# A minibinder against a Rhizobium response regulator

The target, a response regulator from Rhizobium or one domain of it: MSLEPMRILVIEDDPIDFSLVKKGFEGVDAPVELFHCPSANRVKEMLEARACKIVLLDLSLGRDTGMDVLRMIRADERFAALPVIVLSSSSNHRDVSEGYAAGANAYVEKPLTMELYRRFARAFCAFWVDVAVMT

The starting binder, 81 residues long: MPSRYERERRELLRLLEERGFDEAAEYVARFLAELREMGASDDALFWQAVMIHEYVTGKSTREELEVFFPPELVEVLERAR

Folding the sequences together gives this model.
């Protein structure tokens, strides 16, 4: 039912990792538009300027820095309810718990291959793009 | 007033129980409670419950579910689908 693409802010400081995310979504036939945010200090500006509806936050930019970004987003009333999906190379219970306590809506292990990035993008669109429009 | 998470959780568990999948219902209830204890908000839990519900009603694939959920939960839900 949506006539507009889902605008997704991708917070990732490594341009190679952003390229993998982007290529993953290019293989999905879903109406999405990705905006690359390479640094924490531009997050709020870009969320507002692009009217992003979902955030994909890569903790690989430095886990403590990524958690600070998540807490910053949640502390701002404008973005307190914004869906944030966290990607991390860590799946241990302490790190997962910290992610949810900081306000993640989902905590996902970072893909290790291009095939897994494509699988991630398909699942992301199936659950978050279509479902978010319906709710 | 129940939150949208509480309503979705109730509907999801009712669906699983009506289909005779009591083991899956118990597992899902425990999974969501553990996520709450880890600090997940009502909004996070709502989306988790919605993703499970979409899978159970045939709107997504096992491969897609495996991206967001641990293998043990996926296996239980596969039997309920």
């Amino acid at each position: 039912m949506s006539l507009e693409p889902m605008r997704i802010l991708v917070i990732e400081d490594d341009p190679i990792d952003f390229s993998l995310v982007k290529k993953g979504f290019e293989g999905v036939d879903a109406p999405v538009e990705l905006f690359h945010c390479p640094s924490a200090n531009r997050v709020k500006e870009m969320l507002e300027a692009r009217a992003c509806k979902i955030v994909l936050l890569d903790l690989s930019l430095g886990r403590d820095t990524g958690m600070d970004v998540l807490r910053m987003i949640r502390a701002d009333e404008r973005f307190a309810a914004l869906p944030v999906i966290v990607l991390s190379s860590s799946s241990n219970h302490r790190d997962v718990s910290e992610g949810y306590a900081a306000g993640a809506n989902a905590y996902v292990e970072k893909p290790l291959t291009m095939e897994l990035y494509r699988r991630f993008a398909r699942a992301f669109c199936a659950f978050w793009v279509d479902v978010a429009v319906m709710t | 007033m129940p939150s949208r998470y509480e309503r979705e959780r109730r509907e999801l568990l009712r669906l699983l129980e009506e289909r005779g999948f009591d083991e899956a219902a118990e597992y899902v209830a425990r999974f969501l409670a553990e996520l709450r204890e880890m600090g997940a908000s009502d909004d996070a839990l709502f989306w988790q419950a919605v993703m499970i519900h979409e899978y159970v009603t045939g709107k997504s694939t096992r491969e897609e579910l495996e991206v967001f959920f641990p293998p043990e939960l996926v296996e239980v839900l596969e039997r309920a689908r």

The site spans two neighbouring patches of the target. One runs from His93, Val96, Ser97 and Tyr100 on a helix to Asn105 in a loop, and faces the binder's second and third helices and the loop joining them. The other combines the strand residues Ala106 and Val108 with a helical stretch bearing Phe124, Phe127 and Trp128, bordered by Arg119 and Arg122. It faces the binder's third and fourth helices.

All structures here, and every gain or loss in binding, are computational predictions that no measurement has confirmed. Each round makes one mutation in the current lead, the best design so far, and is judged against it.

## Around the target's Tyr100

The first round, Met38Gln, underperforms the starting design in silico. Methionine, on the binder's second helix, lies against the target's His93, Val96 and Ser97, with a backbone hydrogen bond to Ser97. Glutamine gains a hydrogen bond to His93 but gives up that backbone bond and the Val96 contact, apparently a poor exchange.

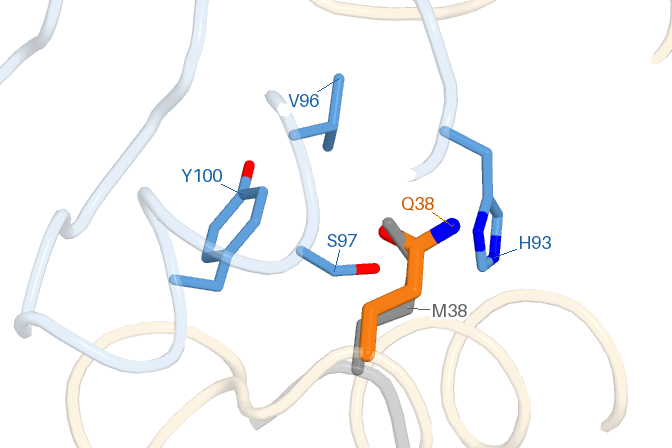
Met38Gln, with the old side chain in gray, the new one in orange, and the target's His93, Val96, Ser97 and Tyr100 in blue. Here and below, any dashes link polar atoms that lie close in one sampled model; the text follows the consensus of the predictions, so the two can differ.

Ala44Ser, on the third helix, underperforms by a wide margin. Alanine nestles against the target's Tyr100 and Asn105, whereas serine hydrogen-bonds to Asn105 and the backbone of Ala104 and leaves Tyr100. A hydroxyl must shed water to enter an interface, and the new bonds may not repay that cost.

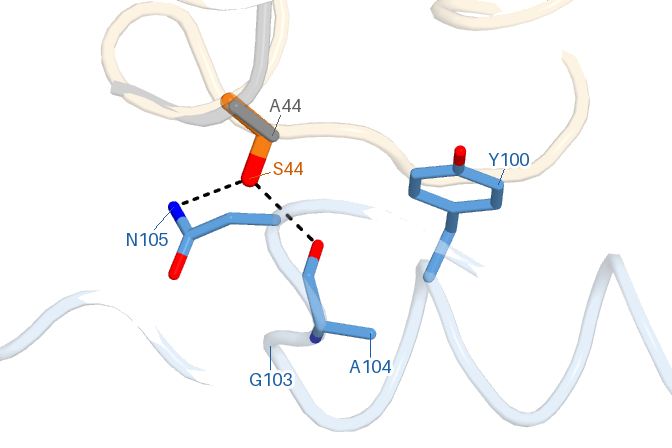
Ala44Ser beside the target's Tyr100, Gly103, Ala104 and Asn105.

## The aromatic patch and its charged border

With Met51Arg, the design underperforms. This third-helix methionine touches the target's Phe127 and Trp128. Arginine keeps Phe127 and hydrogen-bonds to its backbone but loses Trp128, while the binder's Trp47 and Val50 part from the target's Val131. A flexible nonpolar chain seems to suit these rings better than a charged one.

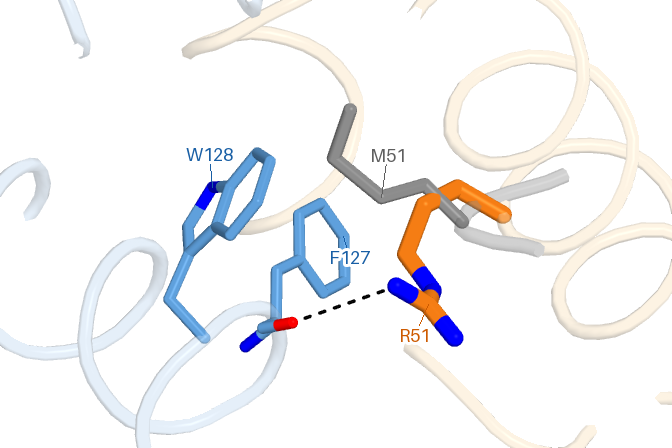
Met51Arg with the target's Phe127 and Trp128.

Glu63Asp, on the fourth helix, performs on a par with the current lead and is not kept. Glutamate forms a salt bridge with the target's Arg119, which the shorter aspartate only grazes. The bridge may be worth little, or a new hydrogen bond from the binder's Gln48 to the target's Tyr100 may offset its loss.

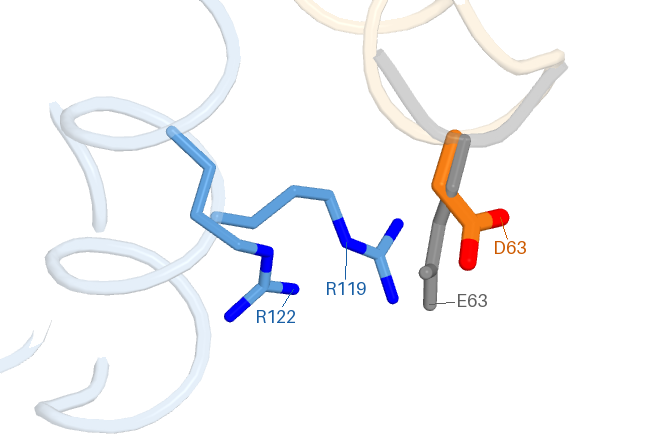
Glu63Asp near the target's Arg119 and Arg122.

## The binder's third helix and the loop before it

Gln48His outperforms the starting design in silico and becomes the current lead. Glutamine hydrogen-bonds to the backbone of the target's Asn105. Histidine bonds instead to Tyr100 and rests against both Tyr100 and Ala106. Its ring probably helps by combining a polar group with a flat packing surface.

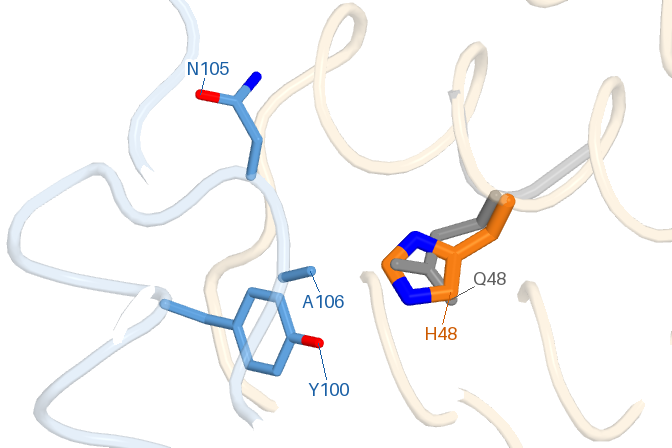
Gln48His among the target's Tyr100, Asn105 and Ala106.

Ala44Phe underperforms the new lead severely. The variant cannot be placed reliably on the target, so its contacts are unknown. The space that alanine fills beside the target's Tyr100 and Asn105 is plausibly too tight for a phenyl ring.

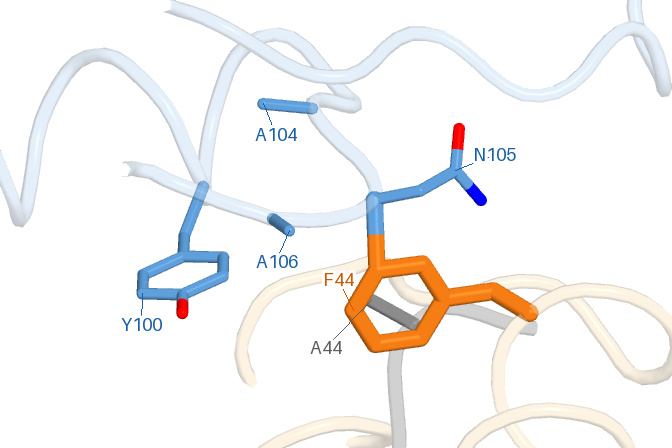
Ala44Phe with the target's Tyr100, Ala104, Asn105 and Ala106.

The next round, Trp47Asn, outperforms the current lead and is carried forward alongside His48. Before the mutation, tryptophan leans on the target's Trp128 and Val133. Asparagine retains Trp128, releases Val133 and hydrogen-bonds to Asn105, and the binder's Val50 now reaches the target's Met134. A compact amide, able to pair with another amide, appears more useful here than aromatic bulk.

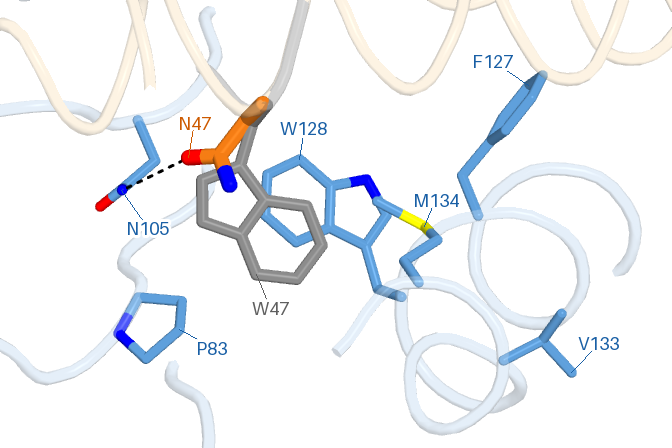
Trp47Asn amid the target's Asn105, Phe127, Trp128, Val133 and Met134.

In the loop before the third helix, Ala40Leu underperforms. Both side chains touch the target's Tyr100, but with leucine present the binder's Leu35 and Ala44 lose that ring while Met38 gains it. The larger residue seems to disturb how its neighbours gather around the tyrosine.

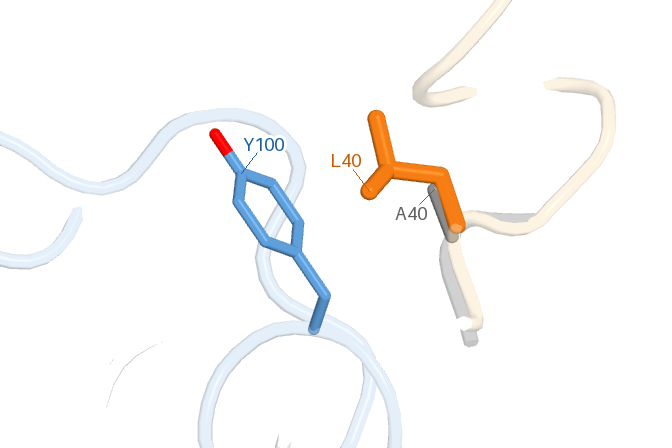
Ala40Leu next to the target's Tyr100.

## From the target's Met134 to its aromatic patch

Val50Ala leaves performance in silico essentially unchanged, and valine stays. The shortened third-helix side chain loses the target's Met134 and finds no lasting partner, which suggests that this contact contributes little.

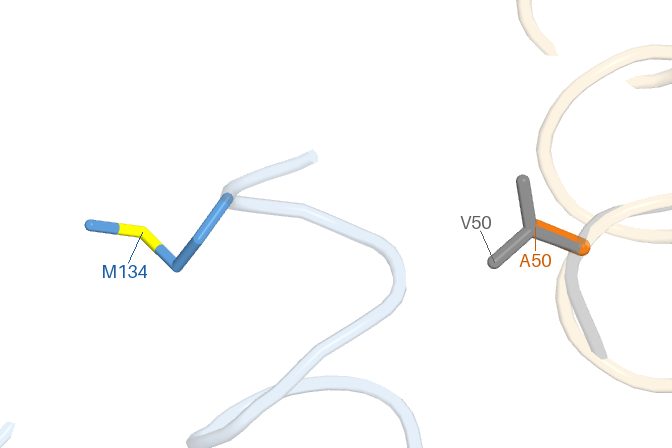
Val50Ala and the target's Met134.

Phe68Leu, on the fourth helix, underperforms. Phenylalanine sits in a nonpolar hollow formed by the target's Ala106, Val108, Ala123, Phe124, Phe127 and Trp128. Leucine reaches only Val108, Phe127 and Trp128, and the binder's Asn47 also slips away from Trp128. Hydrophobicity alone seems insufficient without the breadth of the ring.

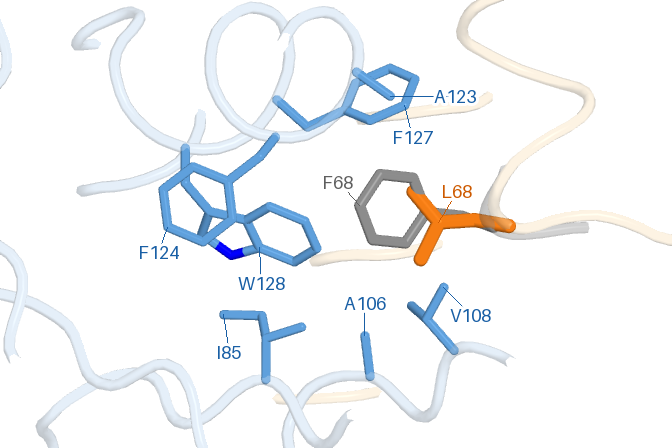
Phe68Leu among the target's Ala106, Val108, Ala123, Phe124, Phe127 and Trp128.

The Met51Glu variant underperforms heavily. Like arginine earlier, glutamate keeps the target's Phe127 but loses Trp128. Since charges of both signs do worse than methionine, the likely requirement is nonpolar contact across both rings. A carboxylate may be especially costly beside their electron-rich faces.

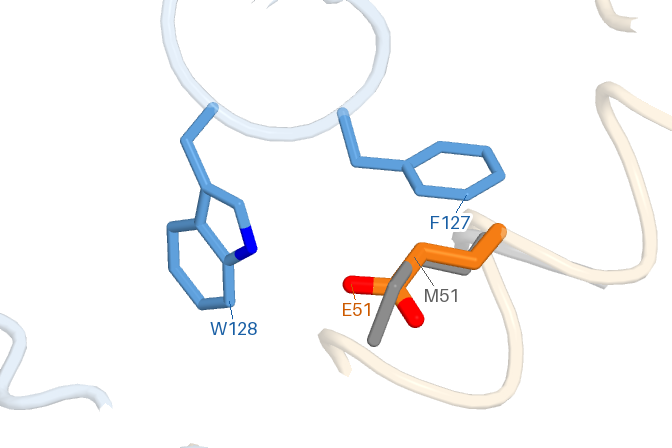
Met51Glu beside the target's Phe127 and Trp128.

## Along the target's Tyr100, Asn105 and Met134

Ala40Glu greatly underperforms the current lead. No trustworthy bound arrangement emerges to compare with alanine's contact on the target's Tyr100. Together with the leucine result, this suggests little room at the loop position, with charge perhaps adding a further penalty.

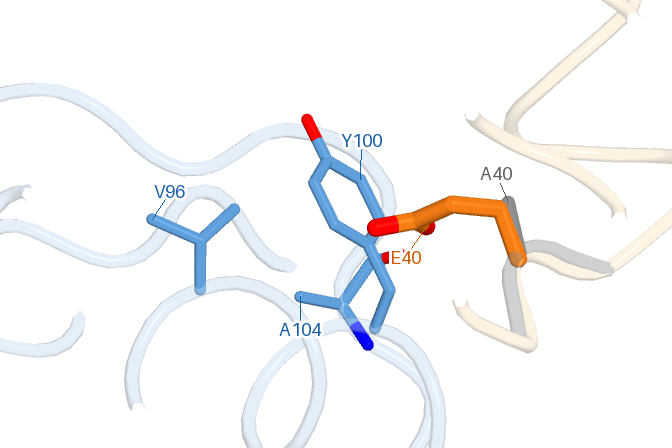
Ala40Glu laid onto the earlier design's pose, with the target's Val96, Tyr100 and Ala104.

Val50Arg roughly matches the current lead and is not adopted. Arginine, like alanine, gives up the target's Met134 and makes no persistent contact. Tolerance of such different side chains implies that this position carries little of the interface.

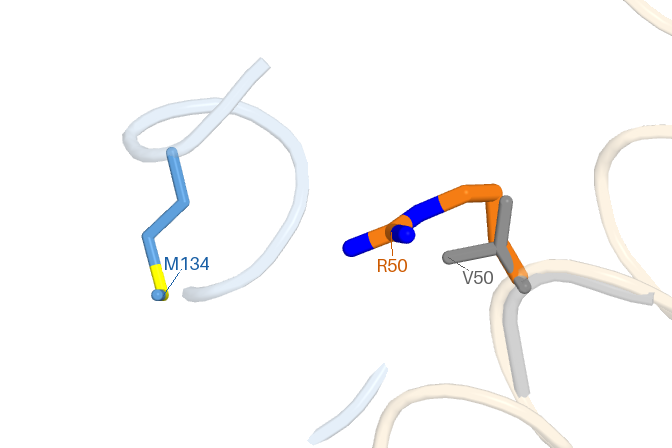
Val50Arg with the target's Met134.

Asn47Lys underperforms in silico. Lysine still touches the target's Trp128 but trades the hydrogen bond to Asn105 for one to the backbone of Phe127, and the binder's Val50 loses Met134. Neither lysine nor tryptophan makes the Asn105 bond, which supports it as a source of asparagine's advantage.

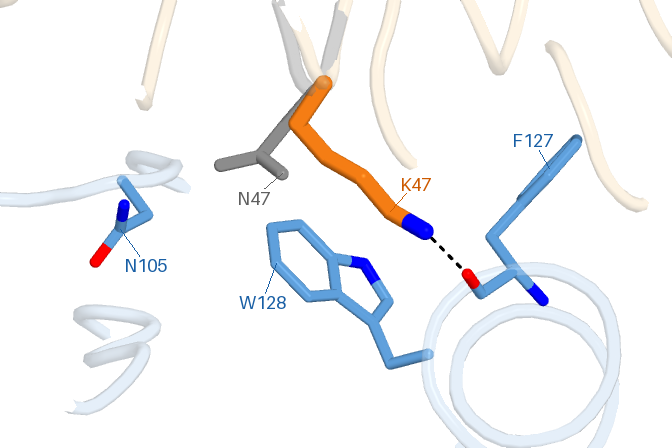
Asn47Lys near the target's Asn105, Phe127 and Trp128.

Ala44Phe comes up again, now with Asn47 in the binder, and again underperforms by a large margin. As before, alanine's fit against the target's Tyr100 and Asn105 gives way to an uncertain placement. Removing the bulky Trp47 a helical turn away does not appear to make room.

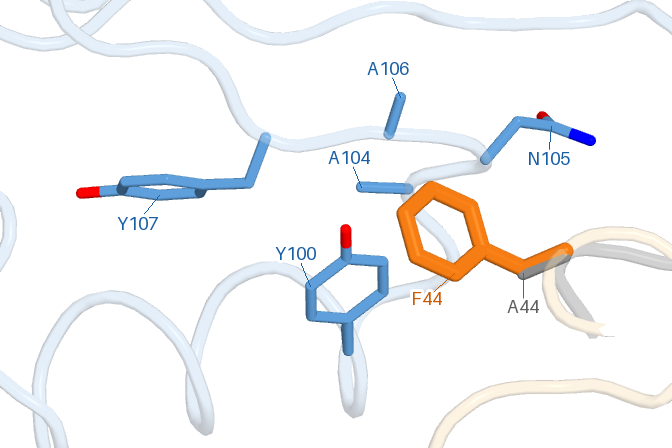
Ala44Phe superimposed on the earlier design's pose, with the target's Tyr100, Ala104, Asn105, Ala106 and Tyr107.

## The binder's fourth helix and the loop after its second

Glu64Phe underperforms the current lead. Glutamate lies against the target's Ala123 and Ala126, and phenylalanine adds Phe127. The binder's Asn47 and Val50 also gain Phe127, but its Ser60 loses that ring, Val50 loses the target's Met134, and Phe68 loses the target's Phe124. The added packing may come at the expense of Phe68's seating.

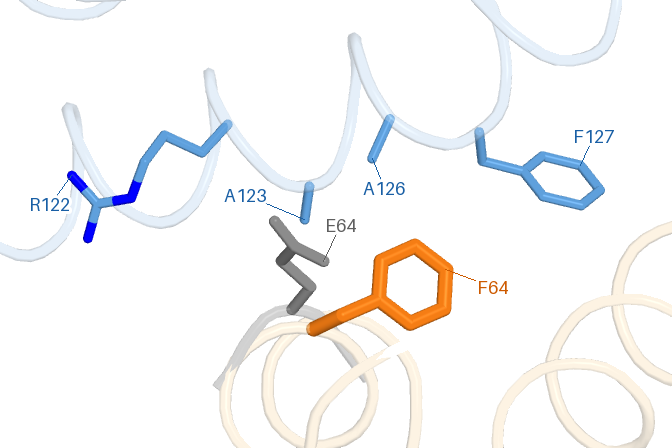
Glu64Phe with the target's Arg122, Ala123, Ala126 and Phe127.

In the loop, Gly39Ser underperforms sharply. Glycine only brushes the target's Tyr100 and Ala101, and serine holds no stable contact, so direct interactions hardly explain the result. However, the binder's His48 loses its hydrogen bond to Tyr100. Glycine allows backbone angles that are unfavorable for other residues, and the loop may depend on them.

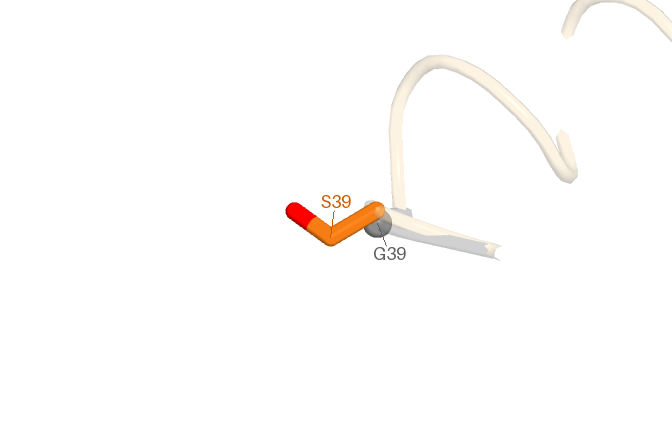
Gly39Ser, with the old binder laid onto the new pose and no target residue close enough to be drawn.

## The assembled interface

The best design carries Trp47Asn and Gln48His, far outperforms the start in silico, and has a confidently predicted interface.

Its sequence: MPSRYERERRELLRLLEERGFDEAAEYVARFLAELREMGASDDALFNHAVMIHEYVTGKSTREELEVFFPPELVEVLERAR

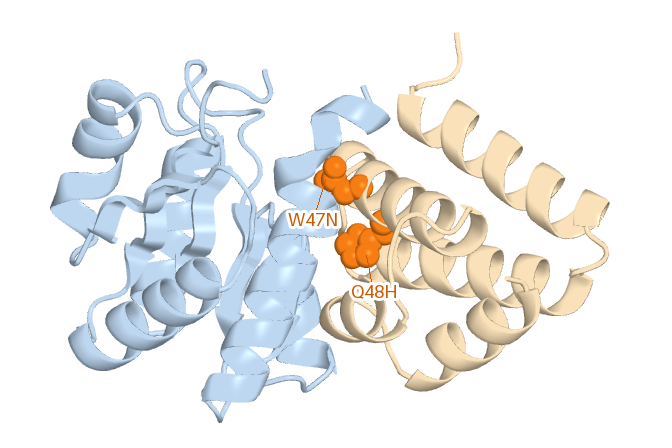
The final complex, with the target in pale blue, the binder in pale orange, and the side chains changed by Trp47Asn and Gln48His as orange spheres.

The predictions favor a binder that fits closely around the target's Tyr100 and fills its aromatic patch. On the Tyr100 side, they favor methionine at binder position 38 and very small residues at 39, 40 and 44. Compact polar side chains suit the middle, where the binder's Asn47 and His48 hydrogen-bond to the target's Asn105 and Tyr100, respectively, while also packing. Against the target's Phe127 and Trp128, the preference is for nonpolar methionine at binder position 51 and a full aromatic ring at 68. Position 50 is permissive, and position 63 accepts either acidic residue.

Predicted binding suffers from enlarging the binder's Gly39, Ala40 or Ala44, putting a charge at 51, shrinking Phe68, or placing phenylalanine at 64. Hydrogen bonds gained at the cost of existing packing, as with glutamine at 38 and serine at 44, are also disfavored.